# A minibinder for an HD/PDEase domain-containing protein

Our target is an HD/PDEase domain-containing protein from Bacillaceae.

Target sequence: MWMISEAKRFAEFAHRGQVRKLSGVPYFVHVENTATILLKAGASEELVAAGYLHDIVEDTDTKLDDIKEKFGSAVAALVAFNTEDKTKSWEERKQATIDHAASASLEEKMLLAADKLDNLKSIDHEIIKYGDQVWQHFSRGKEQQAWYYSQVVQQLYANLKPEEVPTYFYSLQRLQKRLFSETIK

Starting binder sequence: GEVDIREVVELFARIVAENPGNSFAILRRSKERLREEYPDLLDEEGVEELAAILLDAQDDKVYLGYYNTPEEFVERVRAKWRVFLRKKARRR

Co-folded model of the target and the binder:
Amino acid sequence: MWMISEAKRFAEFAHRGQVRKLSGVPYFVHVENTATILLKAGASEELVAAGYLHDIVEDTDTKLDDIKEKFGSAVAALVAFNTEDKTKSWEERKQATIDHAASASLEEKMLLAADKLDNLKSIDHEIIKYGDQVWQHFSRGKEQQAWYYSQVVQQLYANLKPEEVPTYFYSLQRLQKRLFSETIK
Amino acid sequence: GEVDIREVVELFARIVAENPGNSFAILRRSKERLREEYPDLLDEEGVEELAAILLDAQDDKVYLGYYNTPEEFVERVRAKWRVFLRKKARRR
């Protein structure tokens, strides 16, 4: 209980002044939604905290060691799993995520899936206002985004028994298919 | 011709109540009922899309606490449905 409330407070402060590129709403909304999806799915306190903190090293001055000291090794490991190597190209970073997703632990898969579910929900919302112009905000076009999400969704199921799959994984897959239907066919 | 989205949402709400926590049954039943109730207004692509829109909006409500009133839920479904119709009209 205290871990979740502290992670929320820490993330809200660290992301202050940052906005999402599509909607312009505070970036904190993204990490709060991610954590909320995890909480509603019955995730551990550590995994929910990681949901709040998952972009903090990537997008703020916070260091991974700060997370480890304040929230422990388990939370820090989950945040590290979600942190990209920014010295690599977009394609290299996304391929690395796809490659690691298949063998990722259930908690790592849950974090990745919750993050991607909120990303797609945000796009789905902005499509109402902007239609296909929403894709102009990405460094890669709709086709490359379709590839990435399709591959991530596919790898999320790898090495999981059906009874182990959290329900929102199916929500992610359904949304991915709907948003990219004319691209995938 | 247009499907009445309020009627659709009311139908969906009954299906959800009859199948609590069973998203697969809710999806299947939603498609079945849409085919039965709107055979002249919905083709198969429309049935598939509208059922998916309904479940996606339900997920927003369940997971994110959105749509605090039935009106907000209806308006979200209607907005997404109009996006689909516009895209479909632009295709051949």
């Amino acid at each position: 209980m205290w871990m979740i409330s502290e992670a929320k407070r820490f993330a809200e402060f660290a992301h202050r002044g940052q906005v999402r590129k599509l909607s312009g709403v505070p970036y904190f909304v993204h990490v709060e939604n991610t954590a909320t999806i995890l909480l509603k799915a019955g995730a551990s306190e550590e995994l929910v905290a990681a949901g709040y903190l998952h972009d903090i090293v990537e997008d703020t001055d916070t260091k991974l060691d700060d997370i480890k000291e304040k929230f422990g090794s388990a939370v820090a490991a989950l945040v590290a799993f979600n942190t990209e190597d920014k010295t690599k190209s977009w394609e290299e970073r996304k391929q690395a995520t796809i490659d690691h997703a298949a063998s990722a632990s259930l908690e790592e898969k849950m974090l990745l899936a919750a993050d991607k579910l909120d990303n797609l929900k945000s796009i789905d919302h902005e499509i109402i206002k902007y239609g296909d112009q929403v894709w102009q905000h990405f460094s890669r076009g709709k086709e490359q985004q379709a590839w990435y999400y399709s591959q991530v969704v596919q790898q999320l199921y790898a090495n999981l028994k059906p009874e182990e799959v959290p329900t929102y994984f199916y929500s992610l897959q359904r949304l991915q298919k709907r948003l990219f239907s004319e691209t995938i066919k | 011709g247009e499907v009445d989205i309020r009627e659709v949402v009311e139908l969906f709400a009954r299906i959800v109540a009859e199948n609590p926590g069973n998203s697969f049954a809710i999806l299947r039943r939603s498609k079945e009922r849409l085919r039965e109730e709107y055979p002249d207004l919905l083709d198969e692509e429309g049935v598939e899309e509208l059922a998916a829109i309904l479940l996606d909006a339900q997920d927003d409500k369940v997971y994110l606490g959105y749509y605090n009133t039935p009106e907000e839920f209806v308006e979200r479904v209607r907005a997404k449905w109009r996006v689909f119709l516009r895209k479909k009209a632009r295709r051949r």

The structures and binding effects are all computed rather than measured, so they may be mistaken.

## Helices 3 and 4

We begin with D56A, in the binder's helix 3, which gives a severely compromised predicted affinity. In the parent sequence, meaning our best design so far, D56 forms salt bridges with the target's R174 and R178. With alanine there, the binder cannot be placed reliably on the target. The likely cost is losing a carboxylate that engages both arginines, and we keep D56.

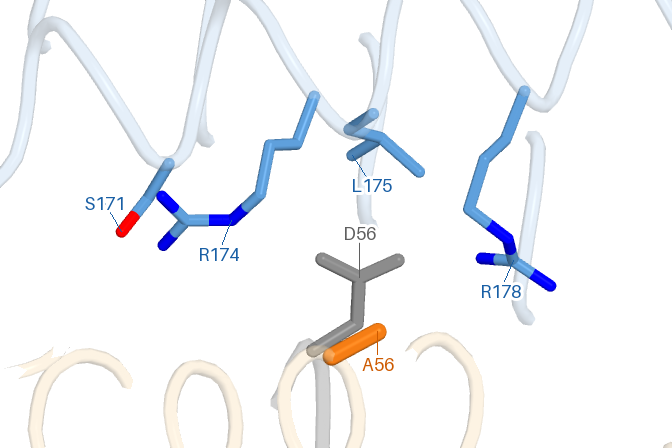
D56A is shown with target residues S171, R174, L175 and R178, with the old side chain in gray, the new one in orange and the target's residues in blue. Dashes in these pictures mark polar contacts in a single prediction; the text follows the consensus of the predictions, so the two can differ.

For A79T, in helix 4, the predicted effect on binding is strongly unfavorable. The alanine rests against the target's I128, whereas the threonine candidate has no dependable bound arrangement. Threonine adds a branch and a hydroxyl, which may fit poorly against a nearby hydrophobic side chain. Alanine stays.

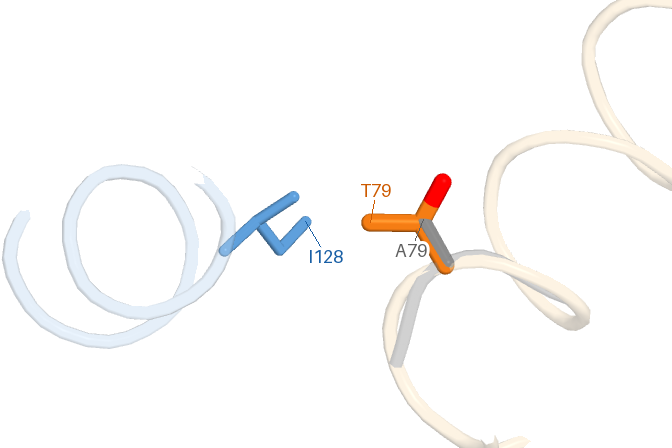
A79T is overlaid on the parent's pose, beside the target's I128.

Relative to the parent sequence, K80R makes the modelled interaction much weaker. This helix 4 lysine lies against the target's D124 and I128 and forms a salt bridge with D124, close to the like charge of the target's R178. With arginine, the binder's placement becomes uncertain. The charge is unchanged, so perhaps the broader head group is hard to accommodate. We keep lysine.

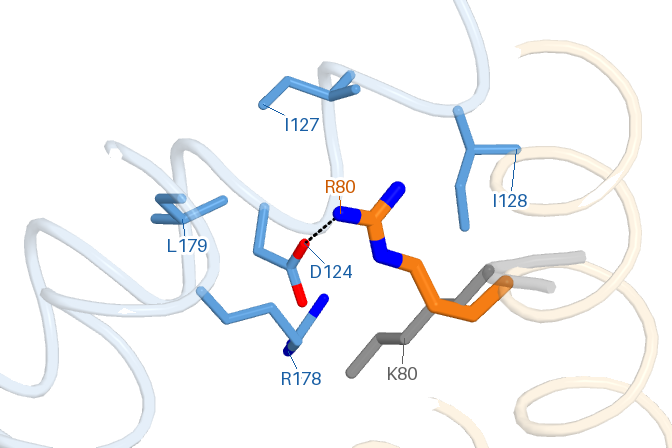
K80R appears among target residues D124, I127, I128, R178 and L179.

## Helix 2 and the loop

Introduced into helix 2, S23M improves the predicted affinity. Serine only grazes the target's T167, while methionine settles against it. A longer, nonpolar side chain plausibly buries surface that serine cannot reach. This candidate becomes the parent sequence.

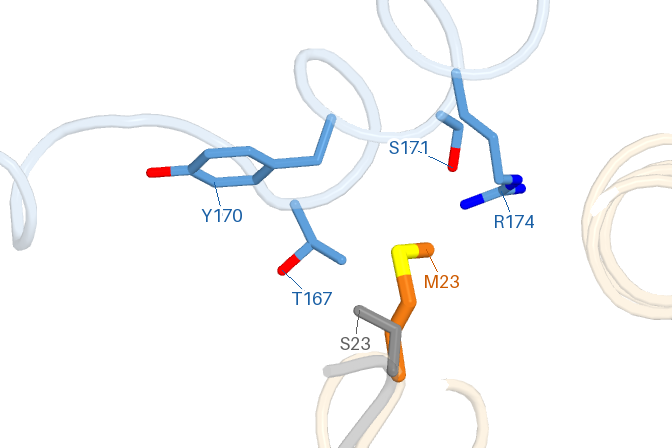
S23M is shown with the target's T167, Y170, S171 and R174.

In the binder's loop, Y66R has an unfavorable computed effect on binding. Both side chains make only slight contact with the target's N33, but elsewhere the binder's K80 loses its packing against the target's D124. The cost may therefore be indirect, and we retain tyrosine.

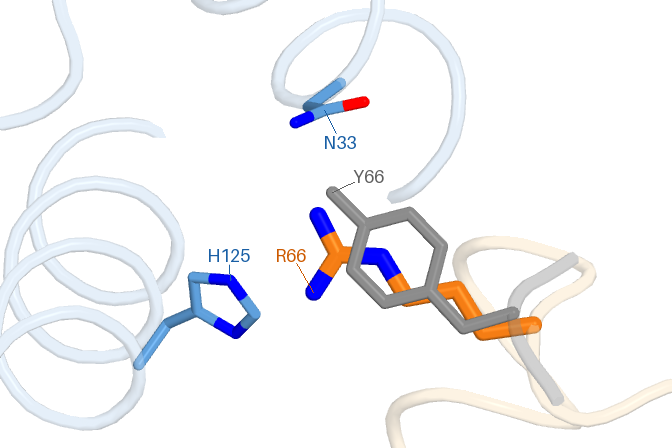
Y66R is drawn with the target's N33 and H125.

## The far end of helix 3

Compared with the parent sequence, D60E makes the predicted interaction far weaker. Aspartate forms a salt bridge with the target's K121, and the glutamate candidate yields no trustworthy complex. The two acids differ by a single methylene, which suggests that reach matters here as well as charge. D60 stays.

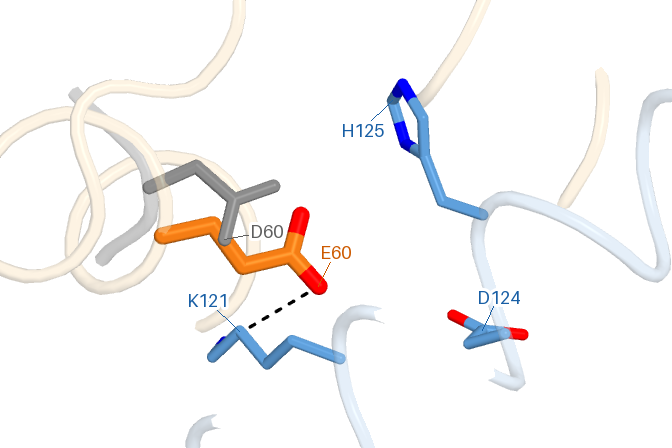
D60E appears with target residues K121, D124 and H125.

Next door, D59S sharply lowers the expected affinity. Aspartate does two jobs, hydrogen bonding to the target's S171 and forming a salt bridge with its R174. With serine, we cannot say where the binder sits. A hydroxyl can hydrogen bond but cannot supply the negative charge, which probably contributes to the loss. We keep D59.

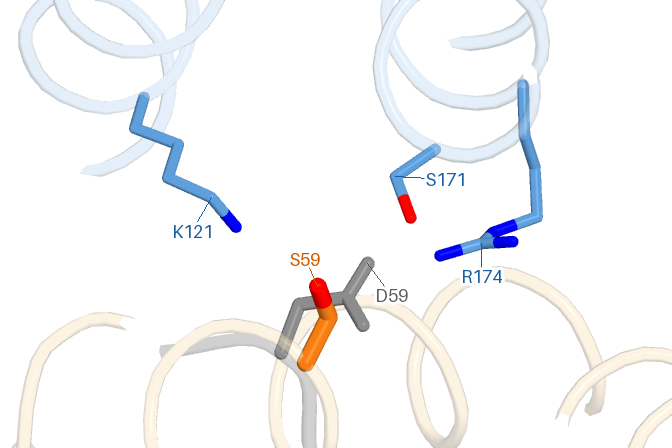
D59S is laid onto the parent's pose, with the target's K121, S171 and R174.

The predicted effect of L64N on binding is strongly unfavorable. Leucine leans on the target's N33, while the asparagine candidate has no convincing placement. The two side chains are roughly similar in size, so I suspect that losing nonpolar surface is the trouble. Leucine stays.

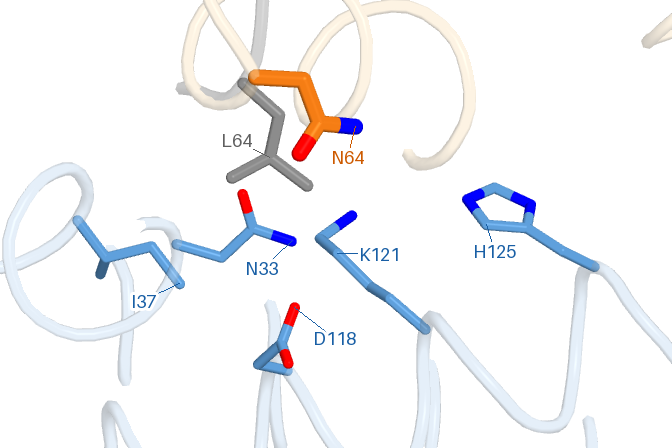
L64N is overlaid on the parent's pose, among the target's N33, I37, D118, K121 and H125.

At the same position, L64M makes the modelled interaction weaker than the parent's. Methionine keeps the contact with the target's N33 and also reaches its I37, D118 and K121, so the contacts alone do not explain the decline. Perhaps leucine's more compact, less flexible shape suits the site. We set this replacement aside.

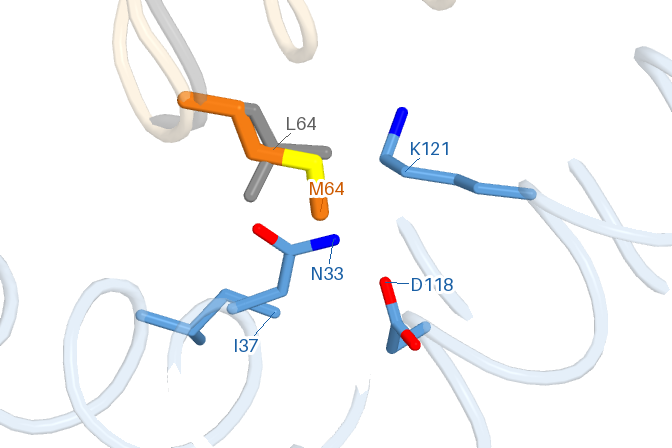
L64M is shown with target residues N33, I37, D118 and K121.

## Around the helical face

In helix 4, R76E leaves the predicted affinity about the same. Arginine hydrogen bonds to the target's H125 and lies against its I128, whereas glutamate merely brushes both. Since even a charge reversal is tolerated, those contacts seem to add little overall. The parent sequence keeps R76.

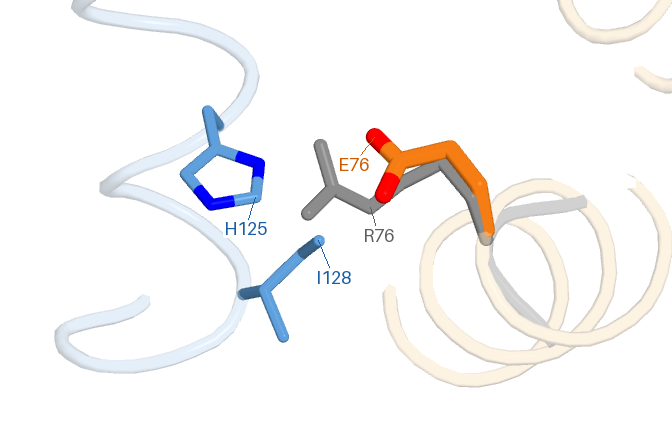
R76E is drawn beside the target's H125 and I128.

For Y63L, in helix 3, the computed effect on binding is favorable. Tyrosine packs against the target's I37, K40 and Y168, while leucine only skims its T36, K40 and L117. Meanwhile, the binder's Y66 gains a hydrogen bond to the target's N33. The smaller side chain may let the neighboring loop sit better, and we carry Y63L forward with S23M.

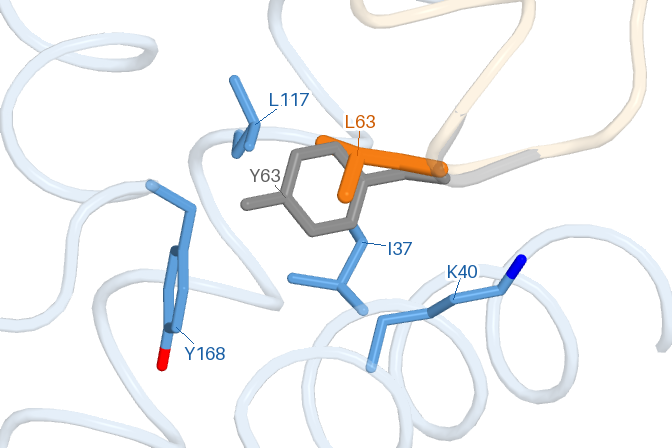
Y63L appears with target residues I37, K40, L117 and Y168.

Against this new parent sequence, L27E in helix 2 makes the predicted interaction neither clearly stronger nor weaker. Leucine has no consistent contact with the target, and glutamate just reaches the target's R174. The opposite charges form no salt bridge, which may be why little changes. We keep L27.

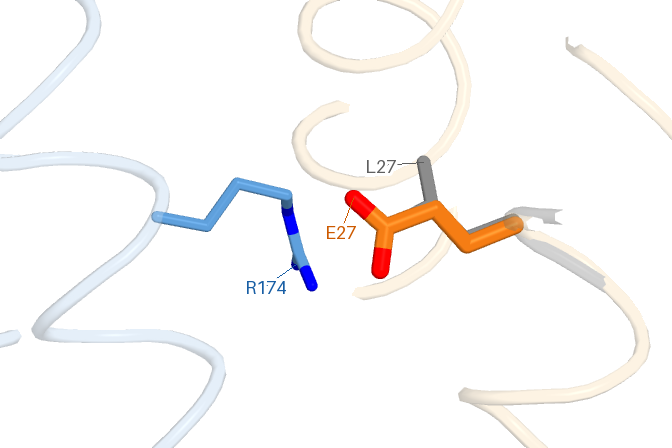
L27E is shown with the target's R174.

## Along helix 3

Introduced into the binder, A57V gives an improved predicted affinity. Neither side chain makes a lasting contact with the target, but the binder's L64 gains packing against the target's T36. Valine may adjust how the helix sits within the binder, although that is an inference. A57V joins the parent sequence.

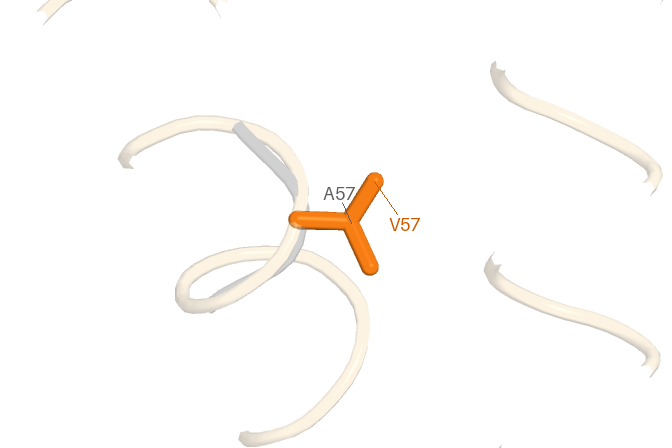
A57V is shown with no target residue near enough to draw.

The computed effect of E49T on binding is essentially null. Glutamate lies against the target's R178 and forms a salt bridge with it, while threonine scarcely reaches it. That bridge may be dispensable because the binder's D56 also pairs with this arginine. We stay with E49.

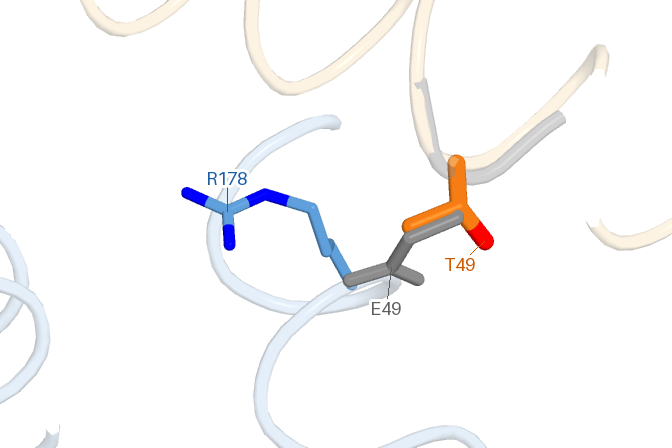
E49T is drawn beside the target's R178.

Relative to the parent sequence, L55D makes the predicted interaction much weaker. Leucine rests on the target's R174, and aspartate keeps that contact while adding a salt bridge, so the contacts do not account for the loss. Possibly a new charge is costly to bury, or crowds the binder's acidic D56 and D59. Leucine stays.

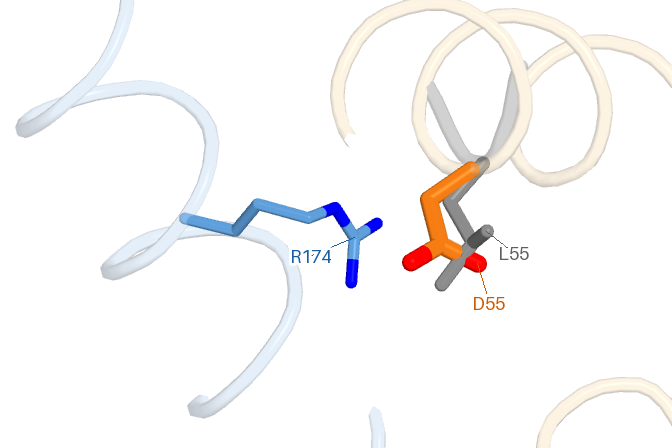
L55D appears with the target's R174.

Back at position 64, L64V compromises the expected affinity. Leucine packs against the target's N33, T36 and I37, whereas valine meets its E32 and makes a backbone hydrogen bond to N33. The binder's L63 gains packing on the target's N33, T36 and K121. However, binder D56 loses its backbone hydrogen bond to target K121, binder Y66 its hydrogen bond to target N33, and binder R76 its packing on target I128. The shorter, beta-branched side chain seems to shift the wider interface, and we keep leucine.

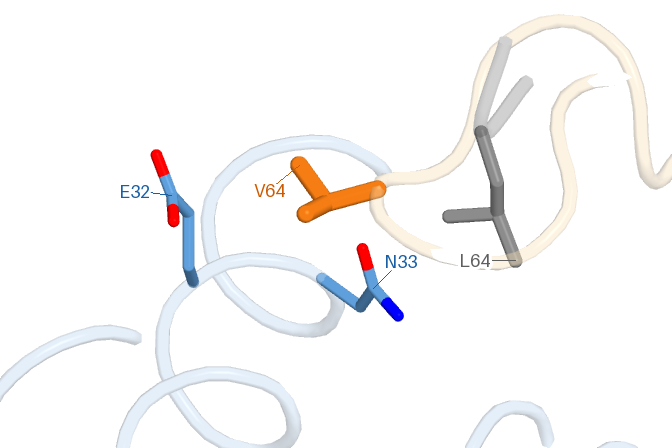
L64V is shown with the parent binder laid onto the new pose, beside the target's E32 and N33.

## The whole interface

The best design combines S23M, A57V and Y63L, and it is predicted to bind far better than the starting binder, with a confidently modelled interface.

Final binder sequence: GEVDIREVVELFARIVAENPGNMFAILRRSKERLREEYPDLLDEEGVEELAAILLDVQDDKVLLGYYNTPEEFVERVRAKWRVFLRKKARRR

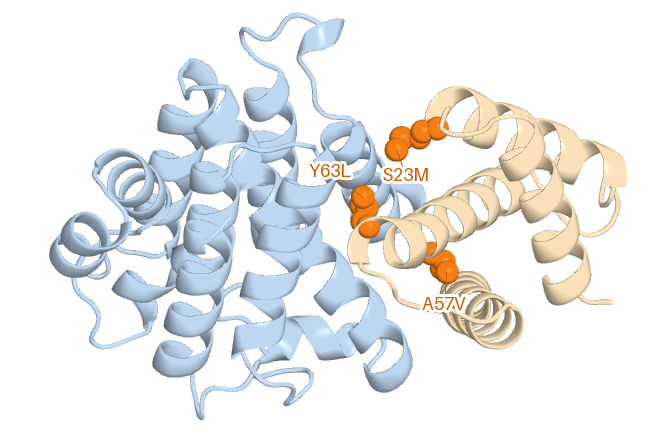
The final complex shows the target in pale blue and the binder in pale orange, with the side chains changed by S23M, A57V and Y63L as orange spheres.

So what does this target want? The predictions favor aspartates at binder positions 56, 59 and 60, which between them meet the target's R174, R178 and K121. In helix 4, they favor a small alanine at 79 against the target's I128, and lysine at 80 paired with its D124.

Around those charges, they prefer nonpolar side chains of particular shapes: methionine at binder position 23 against the target's T167 and Y170, leucine at 55 against its R174, and leucine at 64 against its N33, T36 and I37. The binder's V57 and L63 appear to help indirectly, while positions 27, 49 and 76 tolerate the replacements tried.

The predictions argue against removing the charge at binder positions 56 or 59, enlarging 60, 79 or 80, putting aspartate at 55 or arginine at 66, and trading L64 for asparagine, methionine or valine. Here, preserving a charge or adding a contact is not enough to ensure a good fit.